User: What are the two sequences?

Advisor: The target, a helix-turn-helix protein from Roseobacteraceae: MLNDLGLAIRKQRNFLKLTLADLSVKCGLSKPALSEIENGKRDIRITSLLRISSGLGVKMEELLRKDVSKGLSEDEAGDGIDLSEMM

The starting design, a 75-residue minibinder: SNFSEEEKKAIKAVAIFLYYASKRGISEEEFEEFGKELEKIMGVPAKAILEFQISPETRREILEELDKIEAAASQ

Backbone model:
Amino acid sequence: MLNDLGLAIRKQRNFLKLTLADLSVKCGLSKPALSEIENGKRDIRITSLLRISSGLGVKMEELLRKDVSKGLSEDEAGDGIDLSEMM
Amino acid sequence: SNFSEEEKKAIKAVAIFLYYASKRGISEEEFEEFGKELEKIMGVPAKAILEFQISPETRREILEELDKIEAAASQ
């Protein structure tokens, strides 16, 4: 649970097929900072959340409320597709 | 897990801030001005609101306050 917000950010970024470098350019935060935020190694400031949400095209509240456990259950974490086919 | 009275006020201020900022779609420039307006109303320094660091524990508290605000707004 320490990185629920970081996981929400990562899921949205991956959905948009953005690299950390792409998001870094869009929101003005460094790649290391974004990596730490996504991995739950750094708490996110409100100002950073605004920039990240704008770069991801979603509202700040949407990221805060995103249910990453529900998104990780069956659909996004492998979804029953043979993992050898996902590469 | 037990927050000081100052932290509880900051969490409420952050929740109000996020509610209006998200619903209105404010710019970065308006972001700072809105924090200053909330400081006048709630007595929480604008810097404490704008630079508030969201942890897993404070995220839960912020969402609880957002739920209260949304319930009141729908009345």

User: Where do they meet?

Advisor: Binder V14, F17, L18 and F31 gather around target I46, while binder loop residues F52 and I54 form backbone hydrogen bonds with target I46 and I44. Binder helix 4 lies against target L64 and R65, and salt bridges reach target D4, R51 and R65. Every structure and outcome here is computed, with no experiment behind it.

User: The starting design is our reference. Does the variant with binder substitutions K23S, I54A and L63W retain, exceed or fall short of its binding?

Advisor: It falls far short in the prediction, with no reliable pose. I54 packs against target L5, I44, I46 and L64, and L63 against target L64 and R65. Alanine may leave a cavity and tryptophan may crowd its neighbours. K23 has no steady contact.

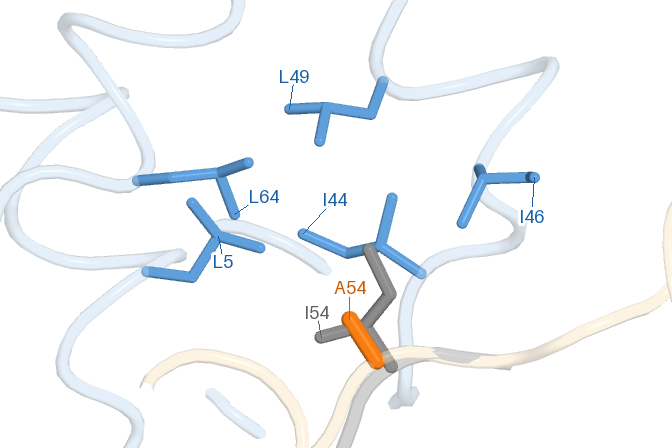
I54A near target L5, I44, I46 and L64, with the old side chain gray, the new one orange and target residues blue. Dashes in these pictures mark polar contacts in a single prediction; the discussion ignores those that don't recur across predictions.

User: Is L50H, Q53N and R59M an improvement or a regression?

Advisor: A large predicted regression, again without a trustworthy pose. Binder L50 hydrogen-bonds through its backbone to target T47, and Q53 rests on target R45. Methionine cannot reproduce R59's polar bonds to target D4 and the L64 backbone, though any of the substitutions could contribute.

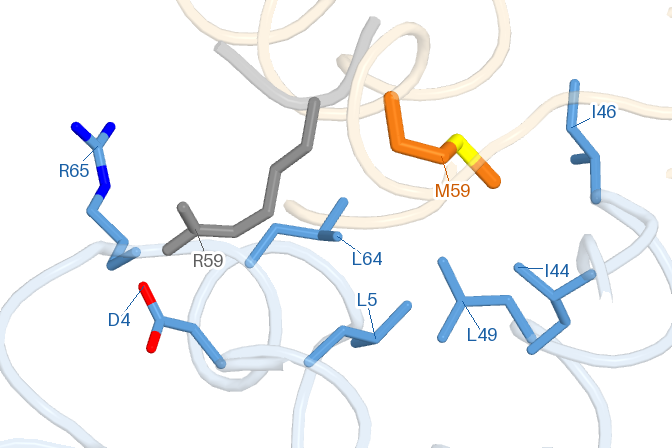
R59M near target D4, L5, L64 and R65.

User: What do L18H, R59P and L66I do to binding?

Advisor: They severely impair predicted binding, and no clear pose emerges. Histidine brings polarity where L18 meets hydrophobic target I46 and M60, and proline may distort helix 4. L66 only grazes target R65.

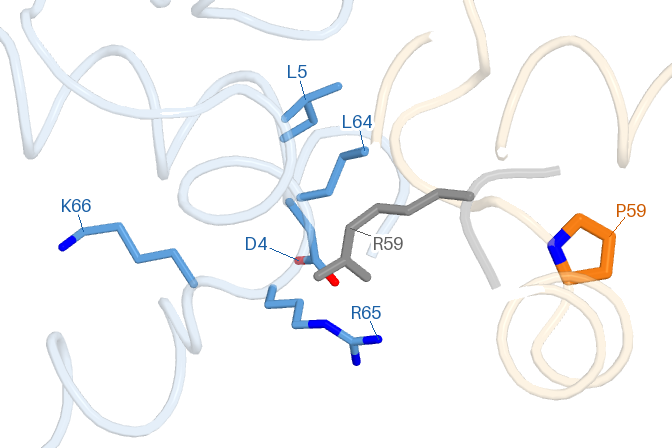
R59P, laid onto the reference pose, near target D4, L64 and R65.

User: Do K12R, I49L and R59K make a stronger binder or a weaker one?

Advisor: Neither; it is predicted to bind equivalently, so the reference stays. The new lysine keeps the salt bridge to target D4 and the packing on target L64, though not the backbone hydrogen bond. Position 12 stays off the interface, and 49 still just brushes target I46.

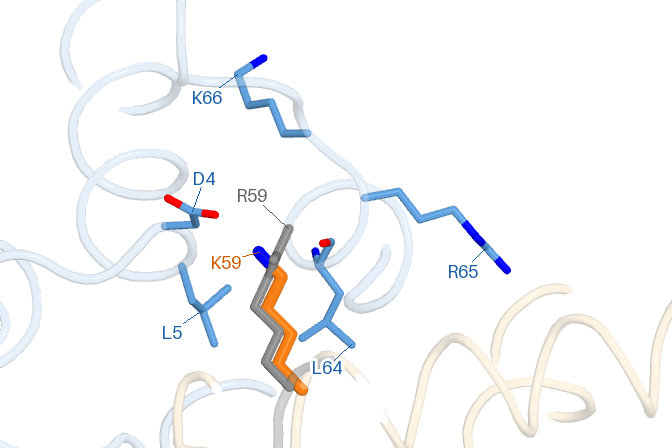
R59K near target D4, L5 and L64.

User: Does the F17E, E28Q and P56R variant bind more tightly?

Advisor: No, far less tightly by prediction, with no dependable pose. F17E puts a charge where a ring packs on target I46, and E28Q removes the charge that pairs with target R51. Both plausibly hurt. P56 only skims target N3 and D43.

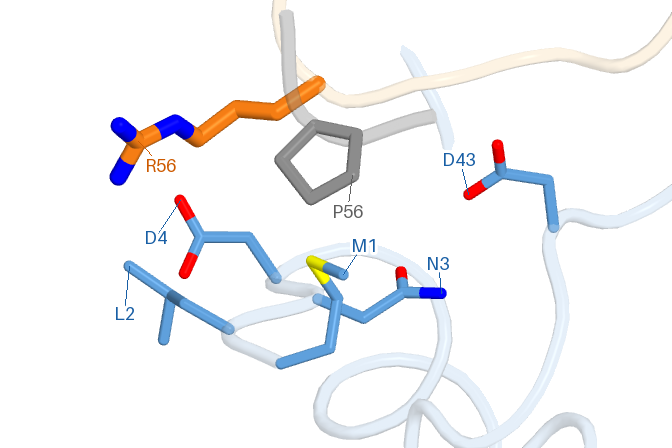
P56R near target N3, D4 and D43.

User: How does S22R, P56I and E70H compare with the reference?

Advisor: Its predicted binding falls far short. R22, replacing a lightly touching serine, packs on target K59 and forms a salt bridge with target E61. But H70 loses the bridge to target R65, I56 makes no steady contact, and the pose shifts, costing packing on target L5, I46 and T47.

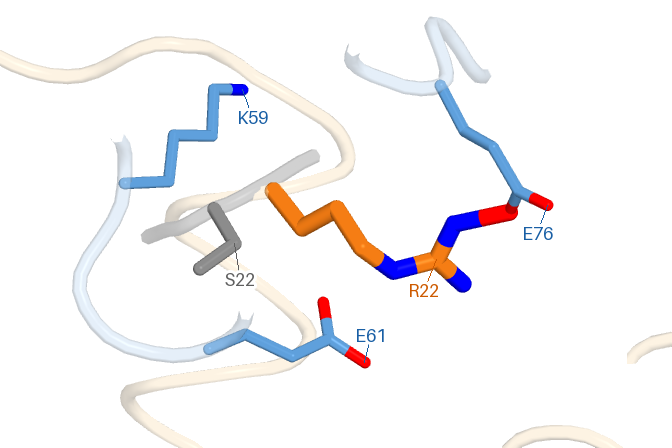
S22R near target K59 and E61, with the old binder laid onto the new pose.

User: Is F31N with L66I an improvement or a regression?

Advisor: A predicted regression. F31 covers target I46, T47, L50 and M60, whereas the small, polar asparagine hardly reaches target L50. Position 66 stays marginal, so the lost hydrophobic cover is the likelier cause.

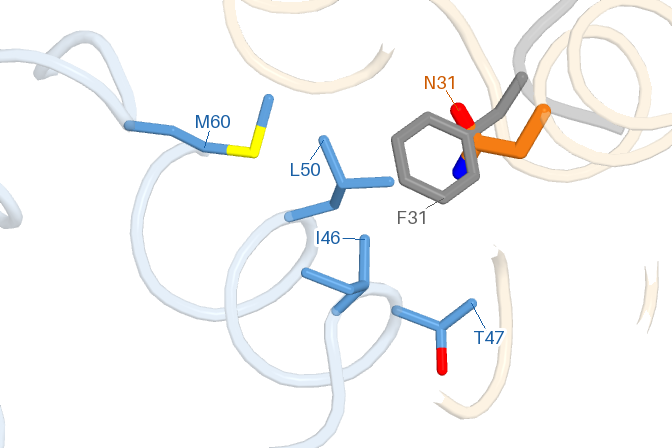
F31N near target I46, T47, L50 and M60.

User: What effect do Q53T and R59Q have?

Advisor: They enhance predicted binding, and this variant becomes the reference. Q59 gives up the salt bridge to target D4, but keeps its packing and backbone hydrogen bond at target L64 and also bonds to the target N3 backbone. Position 53 trades target R45 for D43. The neutral amide may suit these backbone groups, but neither substitution is tested alone.

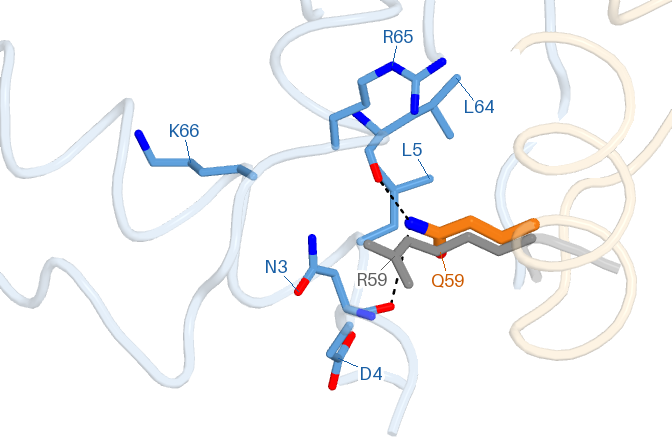
R59Q near target N3, D4 and L64.

User: Is the Y20F, I54V and E70K variant stronger or weaker?

Advisor: Neither; predicted binding is equivalent, and the reference stays. V54 loses target L64 but keeps target L5 and the backbone bond to target I44. K70 swaps partners, attracting target E61 and repelling target R65, which may be an even trade. Position 20 makes no steady contact.

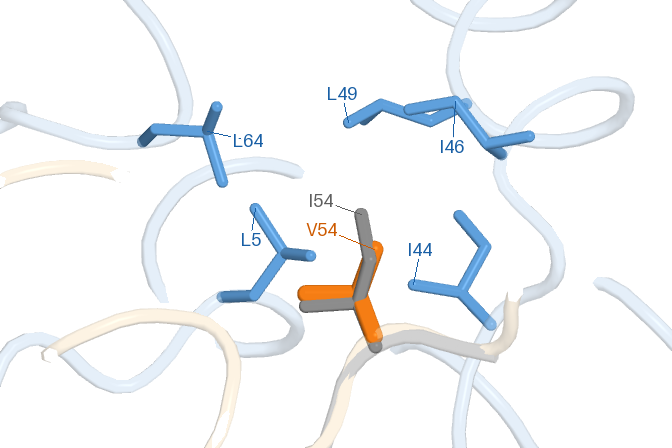
I54V near target L5, I44 and L64.

User: Do Q59G and R60Y give tighter binding?

Advisor: No, binding is predicted to be far weaker. Glycine loses the packing on target L64 and the bonds to the target N3 and L64 backbones, and may loosen the helix. Previously uninvolved position 60 now packs on target M1, apparently without compensating.

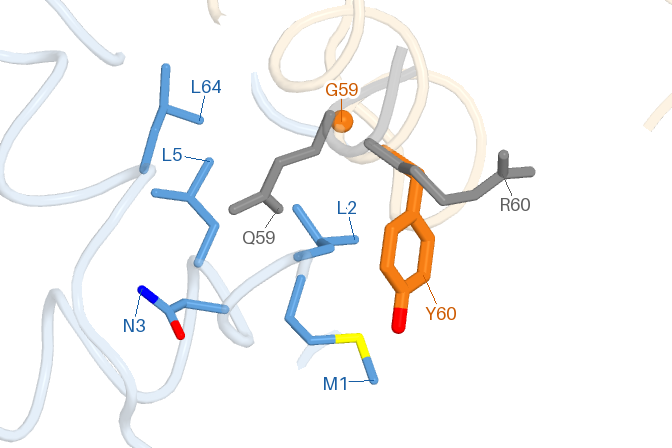
Q59G and R60Y near target M1, N3 and L64.

User: Does S22D with E39G retain, exceed or fall short of the reference's binding?

Advisor: It retains it in the prediction, so the reference stays. S22 has a backbone hydrogen bond with target K59. D22 instead packs on target K59 and M60 and bonds to the target M60 and E61 backbones, though repulsion from E61 may offset this. Position 39 is off the interface.

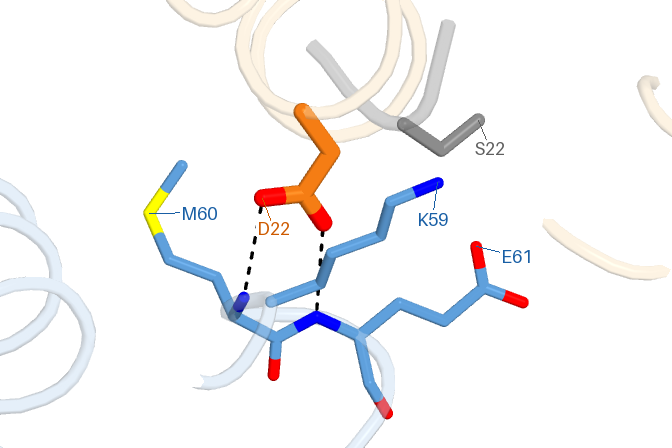
S22D near target K59, M60 and E61.

User: Is I16T, S22D and K68I an improvement or a regression?

Advisor: A predicted improvement, and the new reference. D22 makes the same contacts as in the previous round, and binder L18 again regains target I46. Binder T53 moves to target R45, while I54 loses target L64. Neither 16 nor 68 steadily touches the target, so contacts don't explain why this combination fares better.

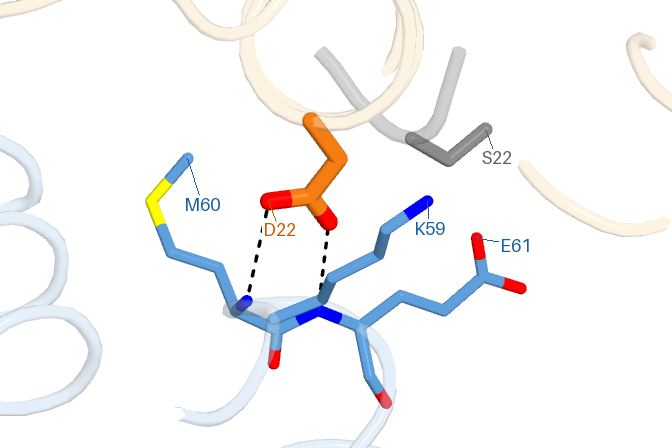
S22D beside target K59, M60 and E61.

User: What do V14F, E28Q and I54F do to binding?

Advisor: They sharply impair predicted binding, leaving no credible pose. V14 sits against target I46, and I54 against target L5 and I44, where rings may be too bulky. E28Q again removes the charge facing target R51.

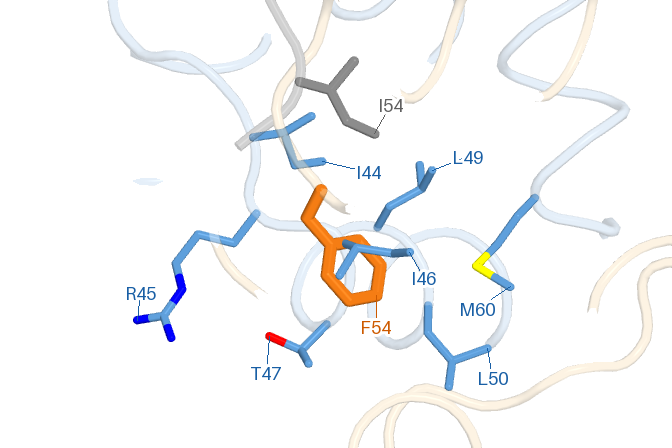
I54F, laid onto the reference pose, near target I44, I46 and L49.

User: Do D67S and E70I make a stronger binder or a weaker one?

Advisor: A much weaker one, as modelled. Both acids form salt bridges with target R65, and neither replacement holds any contact. The pose shifts, and binder D22 loses its bond to the target E61 backbone. R65 seems to need an acidic partner.

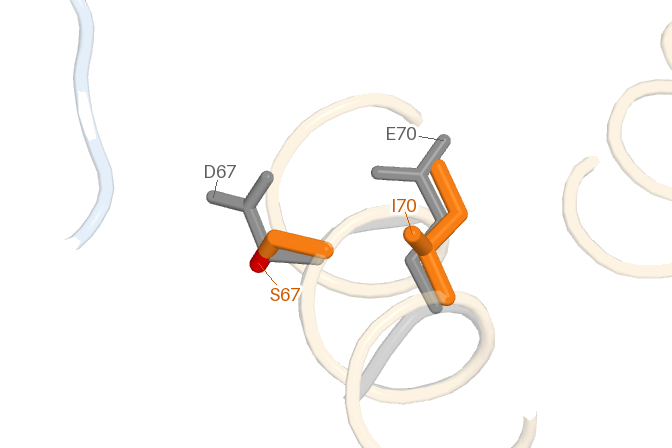
D67S and E70I, with the old binder laid onto the new pose and no target residue close enough to draw.

User: Does F31V with L66M bind more tightly?

Advisor: No, it is expected to bind far less tightly. M66 packs on target E61 as leucine does, but V31 loses target T47 and L50, and the pose shifts. Together with F31N, this suggests that position 31 needs size as well as hydrophobicity.

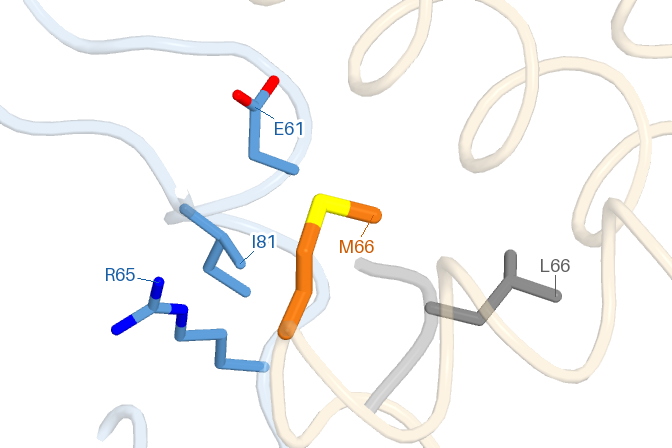
L66M near target E61 and R65, with the old binder laid onto the new pose.

User: Where does F17L with I54Y stand against the reference?

Advisor: It falls far short in predicted binding, with no reliable pose. Leucine removes the ring lying on target I46, and tyrosine may overfill I54's place by target L5 and I44, echoing I54F.

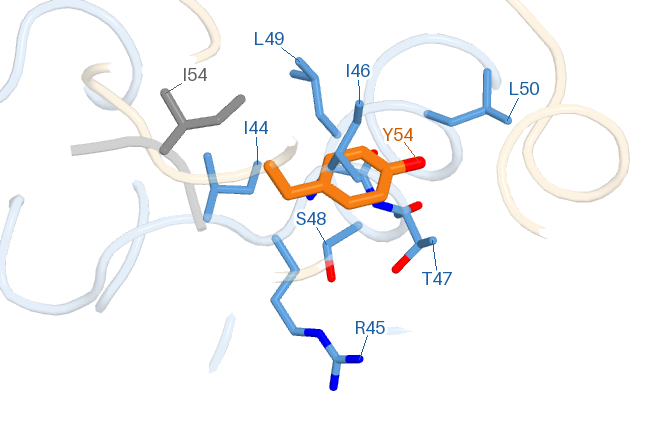
I54Y, laid onto the reference pose, near target I44, I46 and L49.

User: Is L18M, E28N and E51M an improvement or a regression?

Advisor: A large predicted regression, with no convincing pose. L18 packs on target I46 and M60, E28 pairs with target R51, and E51 rests on target R45. Removing acids beside these arginines may be costly, but the methionine at 18 could matter too.

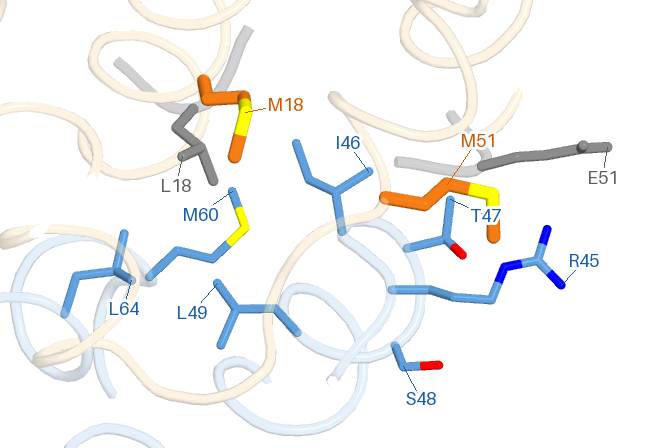
L18M and E51M, laid onto the reference pose, near target R45, I46 and M60.

User: How do A21G and L63S affect binding?

Advisor: They greatly impair predicted binding. L63 packs on target L64 and R65, which serine scarcely reaches, and binder Q59 loses its bond to the target L64 backbone. G21 gives up a light touch on target M60 and may destabilize helix 1. New contacts elsewhere apparently don't compensate.

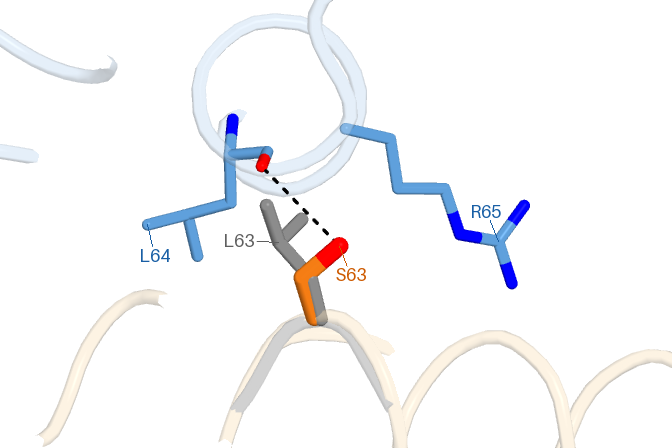
L63S near target L64 and R65, with the old binder laid onto the new pose.

User: Which design is best overall?

Advisor: The one carrying I16T, S22D, Q53T, R59Q and K68I. Its predicted interface is confident and far better than the starting one.

Its sequence: SNFSEEEKKAIKAVATFLYYADKRGISEEEFEEFGKELEKIMGVPAKAILEFTISPETQREILEELDIIEAAASQ

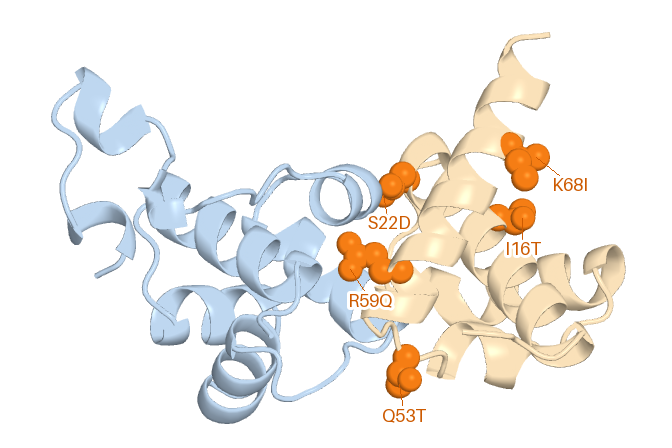
The final complex, with the target pale blue, the binder pale orange and side chains that differ from the start as orange spheres.

User: What does this target want from a binder?

Advisor: The predictions favor hydrophobic cover for target I46, L50 and M60, supplied by binder V14, F17, L18 and a large ring at 31. The binder loop should pair its backbone with target I44 and I46, with isoleucine or valine at 54 against target L5.

Against target L64, they favor leucine at binder 63 and a long polar side chain at 59, with glutamine in the best design. Aspartate at binder 22 can bond to the target M60 and E61 backbones. Acids belong at binder 28, facing target R51, and opposite target R65, although lysine at 70 is tolerated with D67 present.

They disfavor alanine or rings at 54, small residues at 31, polar residues in the hydrophobic patch, proline or glycine at 59, and removing the acids that face the target's arginines. Because substitutions always come in combination, each preference is an inference.